# Mutations in an antibody Fv modelled against a Rhizobium MurR/RpiR family transcriptional regulator

Target, a Rhizobium MurR/RpiR family transcriptional regulator: MTEAHAELTGRMLDADFWMRVRCRHDGCFAPLAKLAAEHPDVFAFESGLQIAKRCQTSQTTVVRFAHHLGFEGFSQMKRAFRLALRSRIRAIN

Starting Fv, with VH and VL each numbered sequentially: VH: EVQLLESGGGLVQPGGSLRLSCAASGFTLRYSLMSWVRQAPGKGLEWVSAILSLYTNAYYADSVKGRFTISRDNSKNTLYLQMNSLRAEDTAVYYCARDYGGNFGAFALWGRGTLVTVSS VL: QSVLTQPPSVSAAPGQKVTISCSGSSSNIGDNEVSWYQQLPGTAPKLLIYDDSKRPSGIPDRFSGSKSGTSATLGITGLQTGDEADYYCGTHDDSGSVLVFGGGTKLTVL

This is the structural model for those sequences.
């Protein structure tokens, strides 16, 4: 994990961050960014195929979304969501 | 004392329904990843379903998707598994398990299990 | 059929060392943390190892975990007759269901 991934992990649960991602001119990632903002647990637990189905898009688009965010692929992005949720749960408990 | 206690197992016919309960004490379900894990007689462990308390989504193994529903009642600190359209292959001891400190898949706390037998 | 492959059985004498392997793929063991469980006959599983190599409180250091590539290993030294049990690995599976377990390994202490 790079320092860039650690910084991004800290923002995975930040709604304003995902709003900016959703509003980028690309547009094709908007449903994925909305899902991440509202249901980060889906990214932490579901497969790329299941996420693609929810967003009416392809697994390739989900992988491109991970690359767009600076991850090497879907699994690395998924683990970042898990680490972010872990930190939140530990802070509450 | 931190513990989990499953109940609601029993004998049921194929196509039937059963609701399992898992009473938690010593911690609050609201902030825990909770799972059901089953073990058929003489077989290995199979993850069945999970719910993360902070969010509303539930997660299911493909083998049970559409037939089983995980839920929780935070006021009773109790986790449930509603099992519908039961099949013989659902026969197993069902364990309730809690994730270890947010490690998501490292289950440090387990109940004693409750046996579900699906047989004609 | 388990996504994670473990040998069906292993055996060793008291006081010796044994290793139990868990083989998977890049979508599970390769990119995700591995946990190990001990299940004594007639009991619920007990967590031995989490985050590939960490021990929860109360687990003696003769139990160890490691990971290389898409394979994980549980090591047990100083074997005792009370270690006779079934052992399972578990991890996330990024390509399929959320969580998967290995098929289990029966350890016999001879």
């Amino acid at each position: 994990m790079t320092e860039a991934h650690a910084e991004l992990t800290g923002r995975m649960l930040d709604a304003d961050f995902w709003m900016r991602v959703r509003c980028r001119h690309d547009g094709c990632f908007a449903p994925l960014a909305k899902l991440a903002a509202e249901h980060p647990d889906v990214f932490a637990f579901e497969s790329g195929l299941q996420i693609a189905k929810r967003c009416q898009t392809s697994q390739t688009t989900v992988v491109r979304f991970a690359h767009h965010l600076g991850f090497e692929g879907f699994s690395q992005m998924k683990r970042a969501f898990r680490l972010a949720l872990r930190s939140r749960i530990r802070a509450i408990n | 004392e931190v513990q989990l206690l499953e109940s609601g197992g029993g004998l049921v016919q194929p196509g039937g329904s059963l609701r399992l309960s898992c009473a938690a004490s010593g911690f609050t379900l609201r902030y825990s990843l909770m799972s059901w894990v089953r073990q058929a007689p003489g077989k290995g462990l199979e993850w069945v379903s999970a719910i993360l308390s902070l969010y509303t989504n539930a997660y299911y193994a493909d083998s049970v998707k559409g037939r089983f529903t995980i839920s929780r009642d935070n006021s009773k600190n109790t986790l449930y598994l509603q099992m519908n359209s039961l099949r013989a292959e659902d026969t197993a001891v069902y364990y309730c398990a809690r994730d270890y400190g947010g490690n998501f898949g490292a289950f440090a706390l387990w109940g004693r299990g409750t046996l579900v037998t699906v047989s004609s | 059929q388990s996504v994670l492959t473990q040998p069906p059985s292993v055996s060793a004498a008291p006081g010796q060392k044994v290793t139990i392997s868990c083989s998977g793929s890049s979508s599970n063991i390769g990119d995700n943390e591995v946990s190990w469980y001990q299940q004594l006959p007639g009991t619920a599983p007990k967590l031995l190892i989490y985050d590939d190599s960490k021990r929860p409180s109360g687990i003696p250091d003769r139990f160890s975990g490691s990971k290389s590539g898409t394979s994980a290993t549980l090591g047990i030294t100083g074997l005792q007759t009370g270690d006779e049990a079934d052992y399972y690995c578990g991890t996330h599976d990024d390509s399929g269901s959320v969580l998967v377990f290995g098929g289990g390994t029966k350890l016999t202490v001879l």

All structures and binding changes described here were predicted by computation, not observed experimentally.

Design 1 combined VH L52Q, Y59W and N103G. In the starting Fv, VH Leu52 lay against target Leu85 and Ile89, and VH Asn103 hydrogen-bonded to target Arg86. VH Tyr59 hydrogen-bonded to target Asp41 and the Val42 backbone and rested on Phe45 and Glu46. The combination was rated neutral for predicted binding, and the parent sequence was retained. VH Gln52 moved to target Asp41, VH Trp59 kept most of the packing and hydrogen-bonded to Glu46, and VH Gly103 only grazed Phe45. Hydrogen bonds to target Arg86, Arg88 and Arg90 disappeared and one to Lys78 formed, so gains may have offset losses.

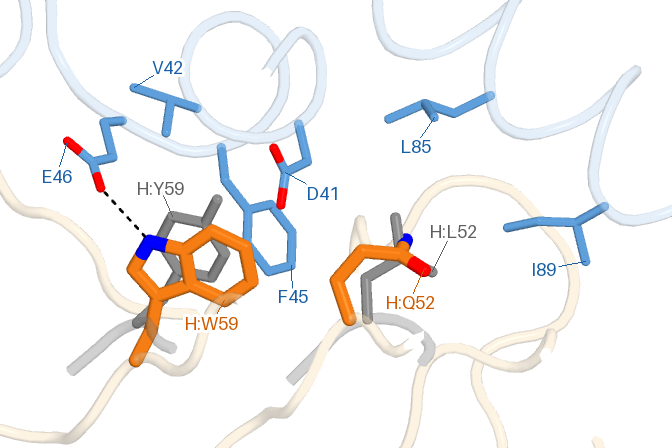
VH Y59W and L52Q with target Asp41, Val42, Phe45, Glu46, Leu85 and Ile89; in all close-ups, old side chains are gray, new ones orange and target residues blue. The close-ups each come from a single predicted structure, whose polar contacts are dashed; the description keeps to bonds found in a majority of the models.

Design 2 carried VL D93G, at a CDR-L3 aspartate that only brushed target Lys78. The mutant was expected to bind about as well as the parent sequence and was not kept. VL Gly93 lightly touched target Ser47, and neighbouring VL Asp94 lost its salt bridge to Arg82. Neither the old side chain nor that bridge appeared essential.

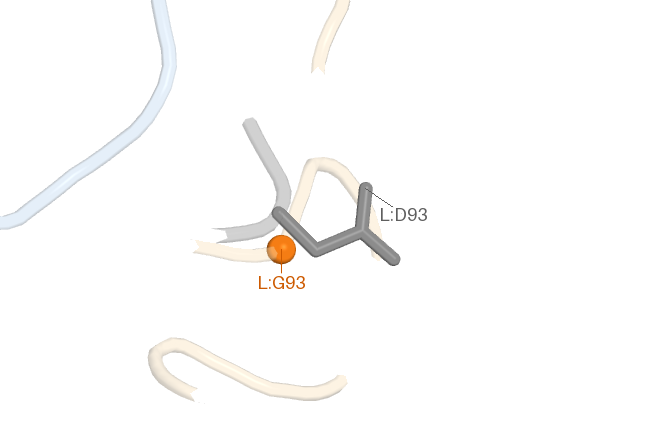
VL D93G, with the previous Fv superimposed on the new pose and no target residue near enough to draw.

Design 3 carried VH N57K. The CDR-H2 asparagine had hydrogen-bonded to target His39 and Asp41 and contacted Val42. The predicted consequence for complex formation was a loss, and the mutation was discarded. No reliable pose was obtained, so the new contacts were unknown. Lysine might have been expected to pair with target Asp41, but its charge may have been unwelcome near target Arg54.

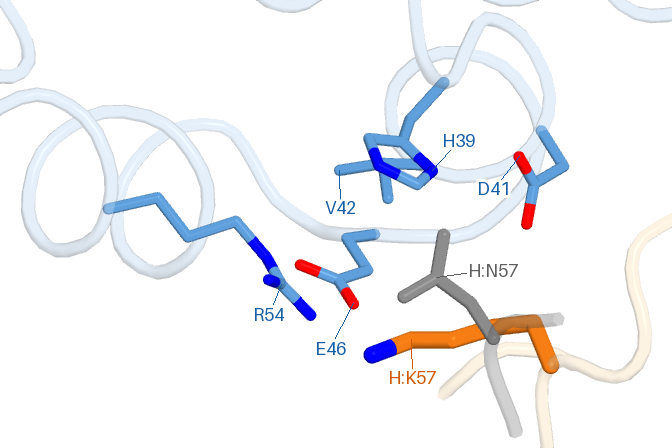
VH N57K with target His39, Asp41, Val42, Glu46 and Arg54.

Design 4 carried VH Y55R. This CDR-H2 tyrosine had lain across target Pro40, Asp41 and Leu85 and hydrogen-bonded to Arg88. Predicted binding went down relative to the parent sequence, which was retained. The complex could not be modelled with confidence. Plausibly, the mutation removed a ring suited to the nonpolar proline and leucine while bringing a positive charge toward target Arg88.

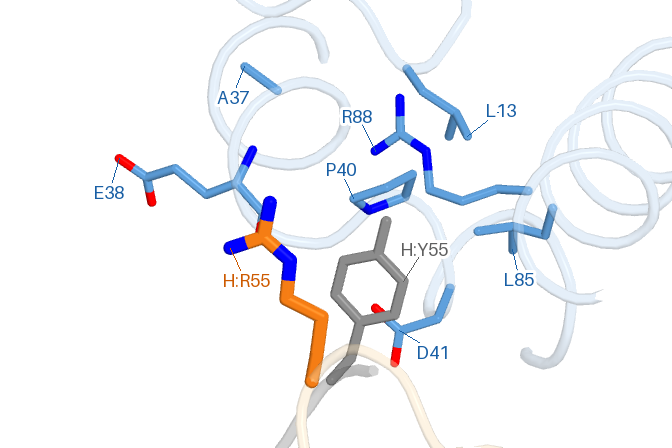
VH Y55R with target residues including Pro40, Asp41, Leu85 and Arg88.

Design 5 combined VH Y31F, Y59K and G102N. VH Tyr31 had rested on target Ile92, VH Tyr59 had engaged Asp41, Val42, Phe45 and Glu46, and VH Gly102 had made slight contact with Arg86. Introducing all three gave much looser predicted binding, and none was kept. No dependable pose emerged. Loss of the extensively engaged VH Tyr59 ring was a possible cause, but the mutations could not be separated.

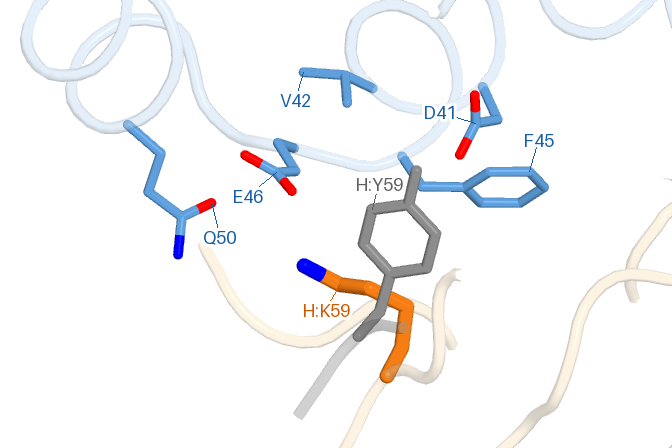
VH Y59K with target Asp41, Val42, Phe45, Glu46 and Gln50.

Design 6 carried VH T56H, at a CDR-H2 threonine in marginal contact with target His39. The mutation was predicted to be neutral for binding and was not adopted. VH His56 found no consistent partner, although VL Asp31 gained a hydrogen bond to target Ser75. The position seemed to lie at the edge of the interface.

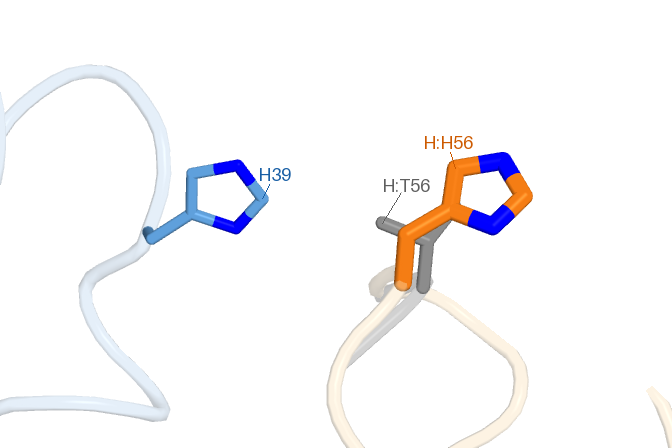
VH T56H with target His39.

Design 7 carried VH N57Y, replacing the asparagine that hydrogen-bonded to target His39 and Asp41. The prediction marked it as a winner for binding, and it became the parent sequence. VH Tyr57 gave up those bonds and settled against target His39, Val42 and Arg54. VH Tyr31 gained a backbone hydrogen bond to target Asn93, while VH Tyr59 lost its bond to the Asp41 backbone. The broad, uncharged ring probably helped by covering the valine and lying alongside the arginine without repulsion.

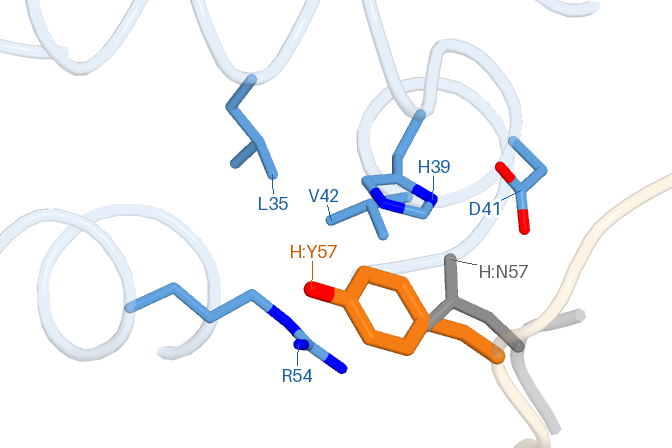
VH N57Y with target Leu35, His39, Asp41, Val42 and Arg54.

Design 8 carried VH Y59H. The CDR-H2 tyrosine had hydrogen-bonded to target Asp41 and the Val42 backbone and also contacted Phe45 and Glu46. The mutant was expected to bind much as the parent sequence did and was set aside. VH His59 hydrogen-bonded to target Asp41 and Glu46 and still lay against Val42 and Phe45, while VL Asp94 shifted from Lys78 to Gly48 and Phe74. Together with the tryptophan in design 1, this suggested that several rings able to donate a hydrogen bond could serve here.

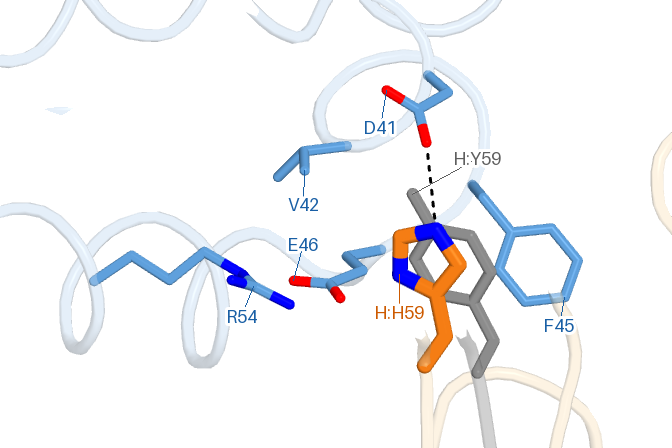
VH Y59H with target Asp41, Val42, Phe45, Glu46 and Arg54.

Design 9 combined VH Y31K with VL S95G and V98I. VH Tyr31 in CDR-H1 had contacted target Ile92 and, through its backbone, Asn93. In CDR-L3, VL Ser95 had grazed target Ser47 and VL Val98 had rested on Phe45. The computed effect on complex formation was a gain, and all three were carried forward. VH Lys31 kept the earlier contacts and added a hydrogen bond to the target Ile92 backbone. VL Gly95 remained peripheral, and VL Ile98 stayed on target Phe45, now joined by VH Ala50. The added bond or fuller burial of the phenylalanine may have helped, but no single mutation could be credited.

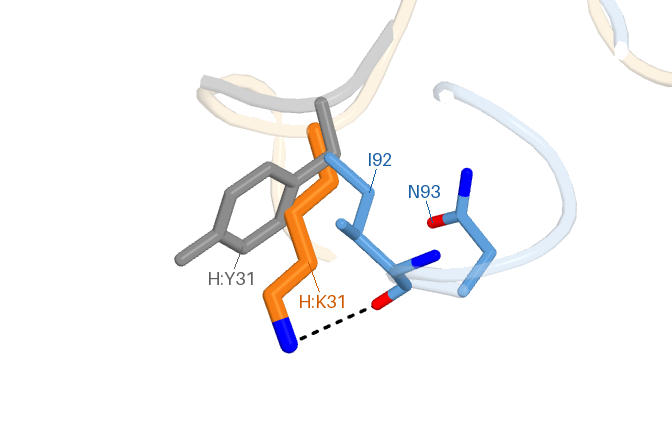
VH Y31K with target Ile92 and Asn93.

Design 10 combined VH Y57R with VL N32D and I98Y. VH Tyr57 had lain against target His39, Val42 and Arg54, VL Asn32 had hydrogen-bonded to Arg82, and VL Ile98 had contacted Phe45. Predicted binding fell sharply, and the parent sequence was retained. VH Arg57 formed a salt bridge with target Asp41 but sat close to the like-charged Arg54. VL Asp32 paired with target Arg82, and further bridges reached Arg86 and Arg90. VL Tyr98 and VH Leu52 touched target Phe45, but VH Leu33 and Ala50 no longer did. Repulsion, consistent with design 3, or disturbed packing may have outweighed the new bridges, although neither cause was isolated.

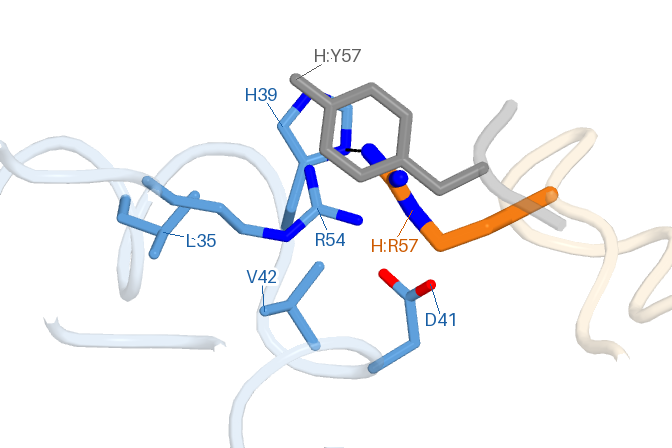
VH Y57R with target Leu35, His39, Asp41, Val42 and Arg54.

Design 11 carried VL S97N, at a CDR-L3 serine without persistent target contact. Modelled binding held steady, and the mutation was not kept. VL Asn97 likewise stayed clear of the target, which probably explained the lack of effect.

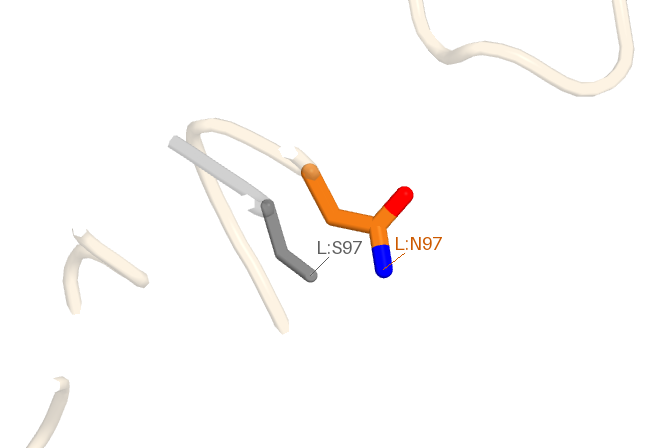
VL S97N, with no target residue near enough to draw.

Design 12 carried VH L29R, at a CDR-H1 leucine without persistent target contact. The mutation was predicted to be beneficial for binding and entered the parent sequence. VH Arg29 only brushed target Asn93. Elsewhere, VH Leu52 replaced VH Ala50 against target Phe45, VH Phe104 traded target Ala44 for Ile89, and VH Tyr55 lost its bond to Arg88. These contacts did not clearly explain the gain, although attraction to the terminal carboxylate of target Asn93 was conceivable.

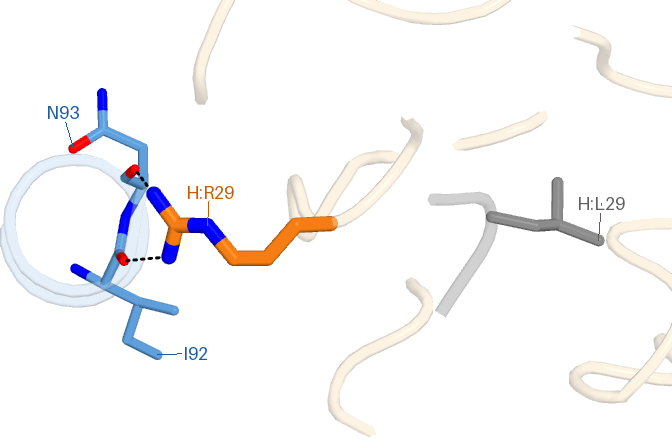
VH L29R with target Ile92 and Asn93, the previous Fv superimposed on the new pose.

Design 13 carried VH Y57D, removing the ring that lay against target His39, Val42 and Arg54. It was rated neutral for predicted binding, and the tyrosine was retained. VH Asp57 hydrogen-bonded to target His39 and still touched Val42, but approached the like-charged Asp41. VH Tyr59 regained its bond to the target Asp41 backbone, while VH Leu52 lost Phe45 and Ile89. A ring was thus not required, perhaps because hydrogen bonds and a charge complementary to target Arg54 compensated.

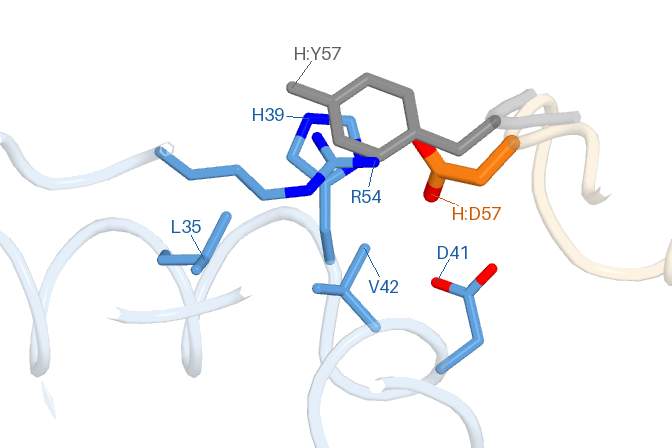
VH Y57D with target Leu35, His39, Asp41, Val42 and Arg54.

Design 14 carried VL K54D, at a CDR-L2 lysine with no stable target contact. The mutant was expected to bind about as avidly as the parent sequence and was not adopted. VL Asp54 also remained unengaged, although VL Asp31 gained a salt bridge to target Arg79. The charge reversal was probably too remote to matter.

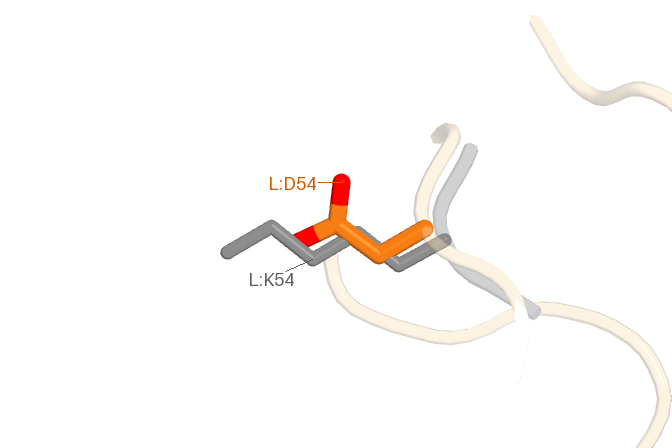
VL K54D, with no target residue near enough to draw.

Design 15 carried VH K31D. In the current parent sequence, the lysine only lightly touched target Ile89 and Ile92. The predicted result for complex formation was a loss, and the lysine was retained. VH Asp31 made the same faint contacts, and VL Asn32 gained a hydrogen bond to target Arg82, so the contacts did not explain the decline. Repulsion from the nearby terminus of the modelled target chain was one possibility.

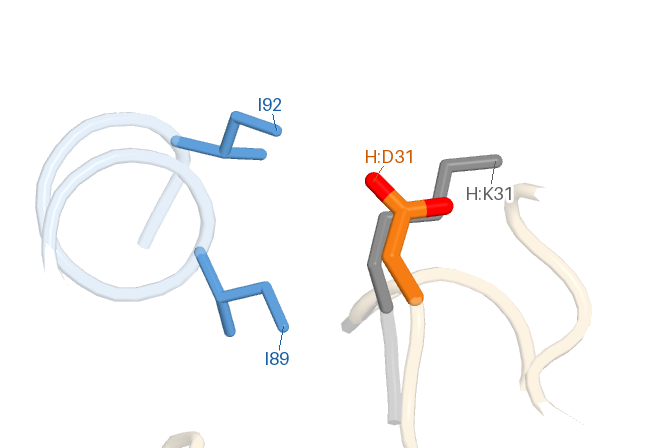
VH K31D with target Ile89 and Ile92.

The best Fv overall was design 12, carrying VH L29R, Y31K and N57Y and VL S95G and V98I. It was predicted to bind far better than the starting Fv, with moderate confidence in its interface.

Final Fv: VH: EVQLLESGGGLVQPGGSLRLSCAASGFTRRKSLMSWVRQAPGKGLEWVSAILSLYTYAYYADSVKGRFTISRDNSKNTLYLQMNSLRAEDTAVYYCARDYGGNFGAFALWGRGTLVTVSS VL: QSVLTQPPSVSAAPGQKVTISCSGSSSNIGDNEVSWYQQLPGTAPKLLIYDDSKRPSGIPDRFSGSKSGTSATLGITGLQTGDEADYYCGTHDDGGSILVFGGGTKLTVL

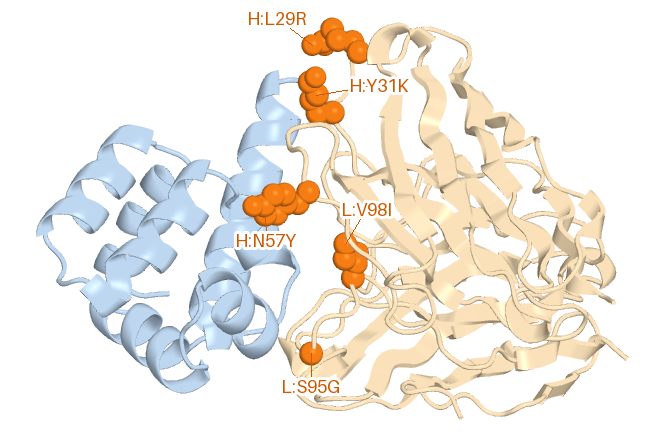
The final complex, with the target pale blue, the Fv pale orange and side chains that differ from the start shown as orange spheres.

Overall, the predictions favored nonpolar cover for target Phe45, Leu85 and Ile89, supplied by VH Leu33, Leu52 and Phe104 and VL His92 and Ile98. Along target His39 to Glu46, they favored tyrosine at VH 55, a hydrogen-bonding ring at VH 59, and tyrosine or aspartate at VH 57. Target Arg79, Arg82, Arg86 and Arg90 were met by acidic or polar groups from VL Glu33 and Asp51, VH Asn103 and the VH Gly101 backbone, though extra salt bridges did not guarantee a gain. Near the end of the target chain, the predictions favored arginine over leucine at VH 29 and lysine over aspartate at VH 31, a preference that may depend on where the modelled chain stops. They argued against lysine or arginine in CDR-H2: every design with one at VH 55, 57 or 59 fared worse, although the lysine at VH 59 was never tested alone.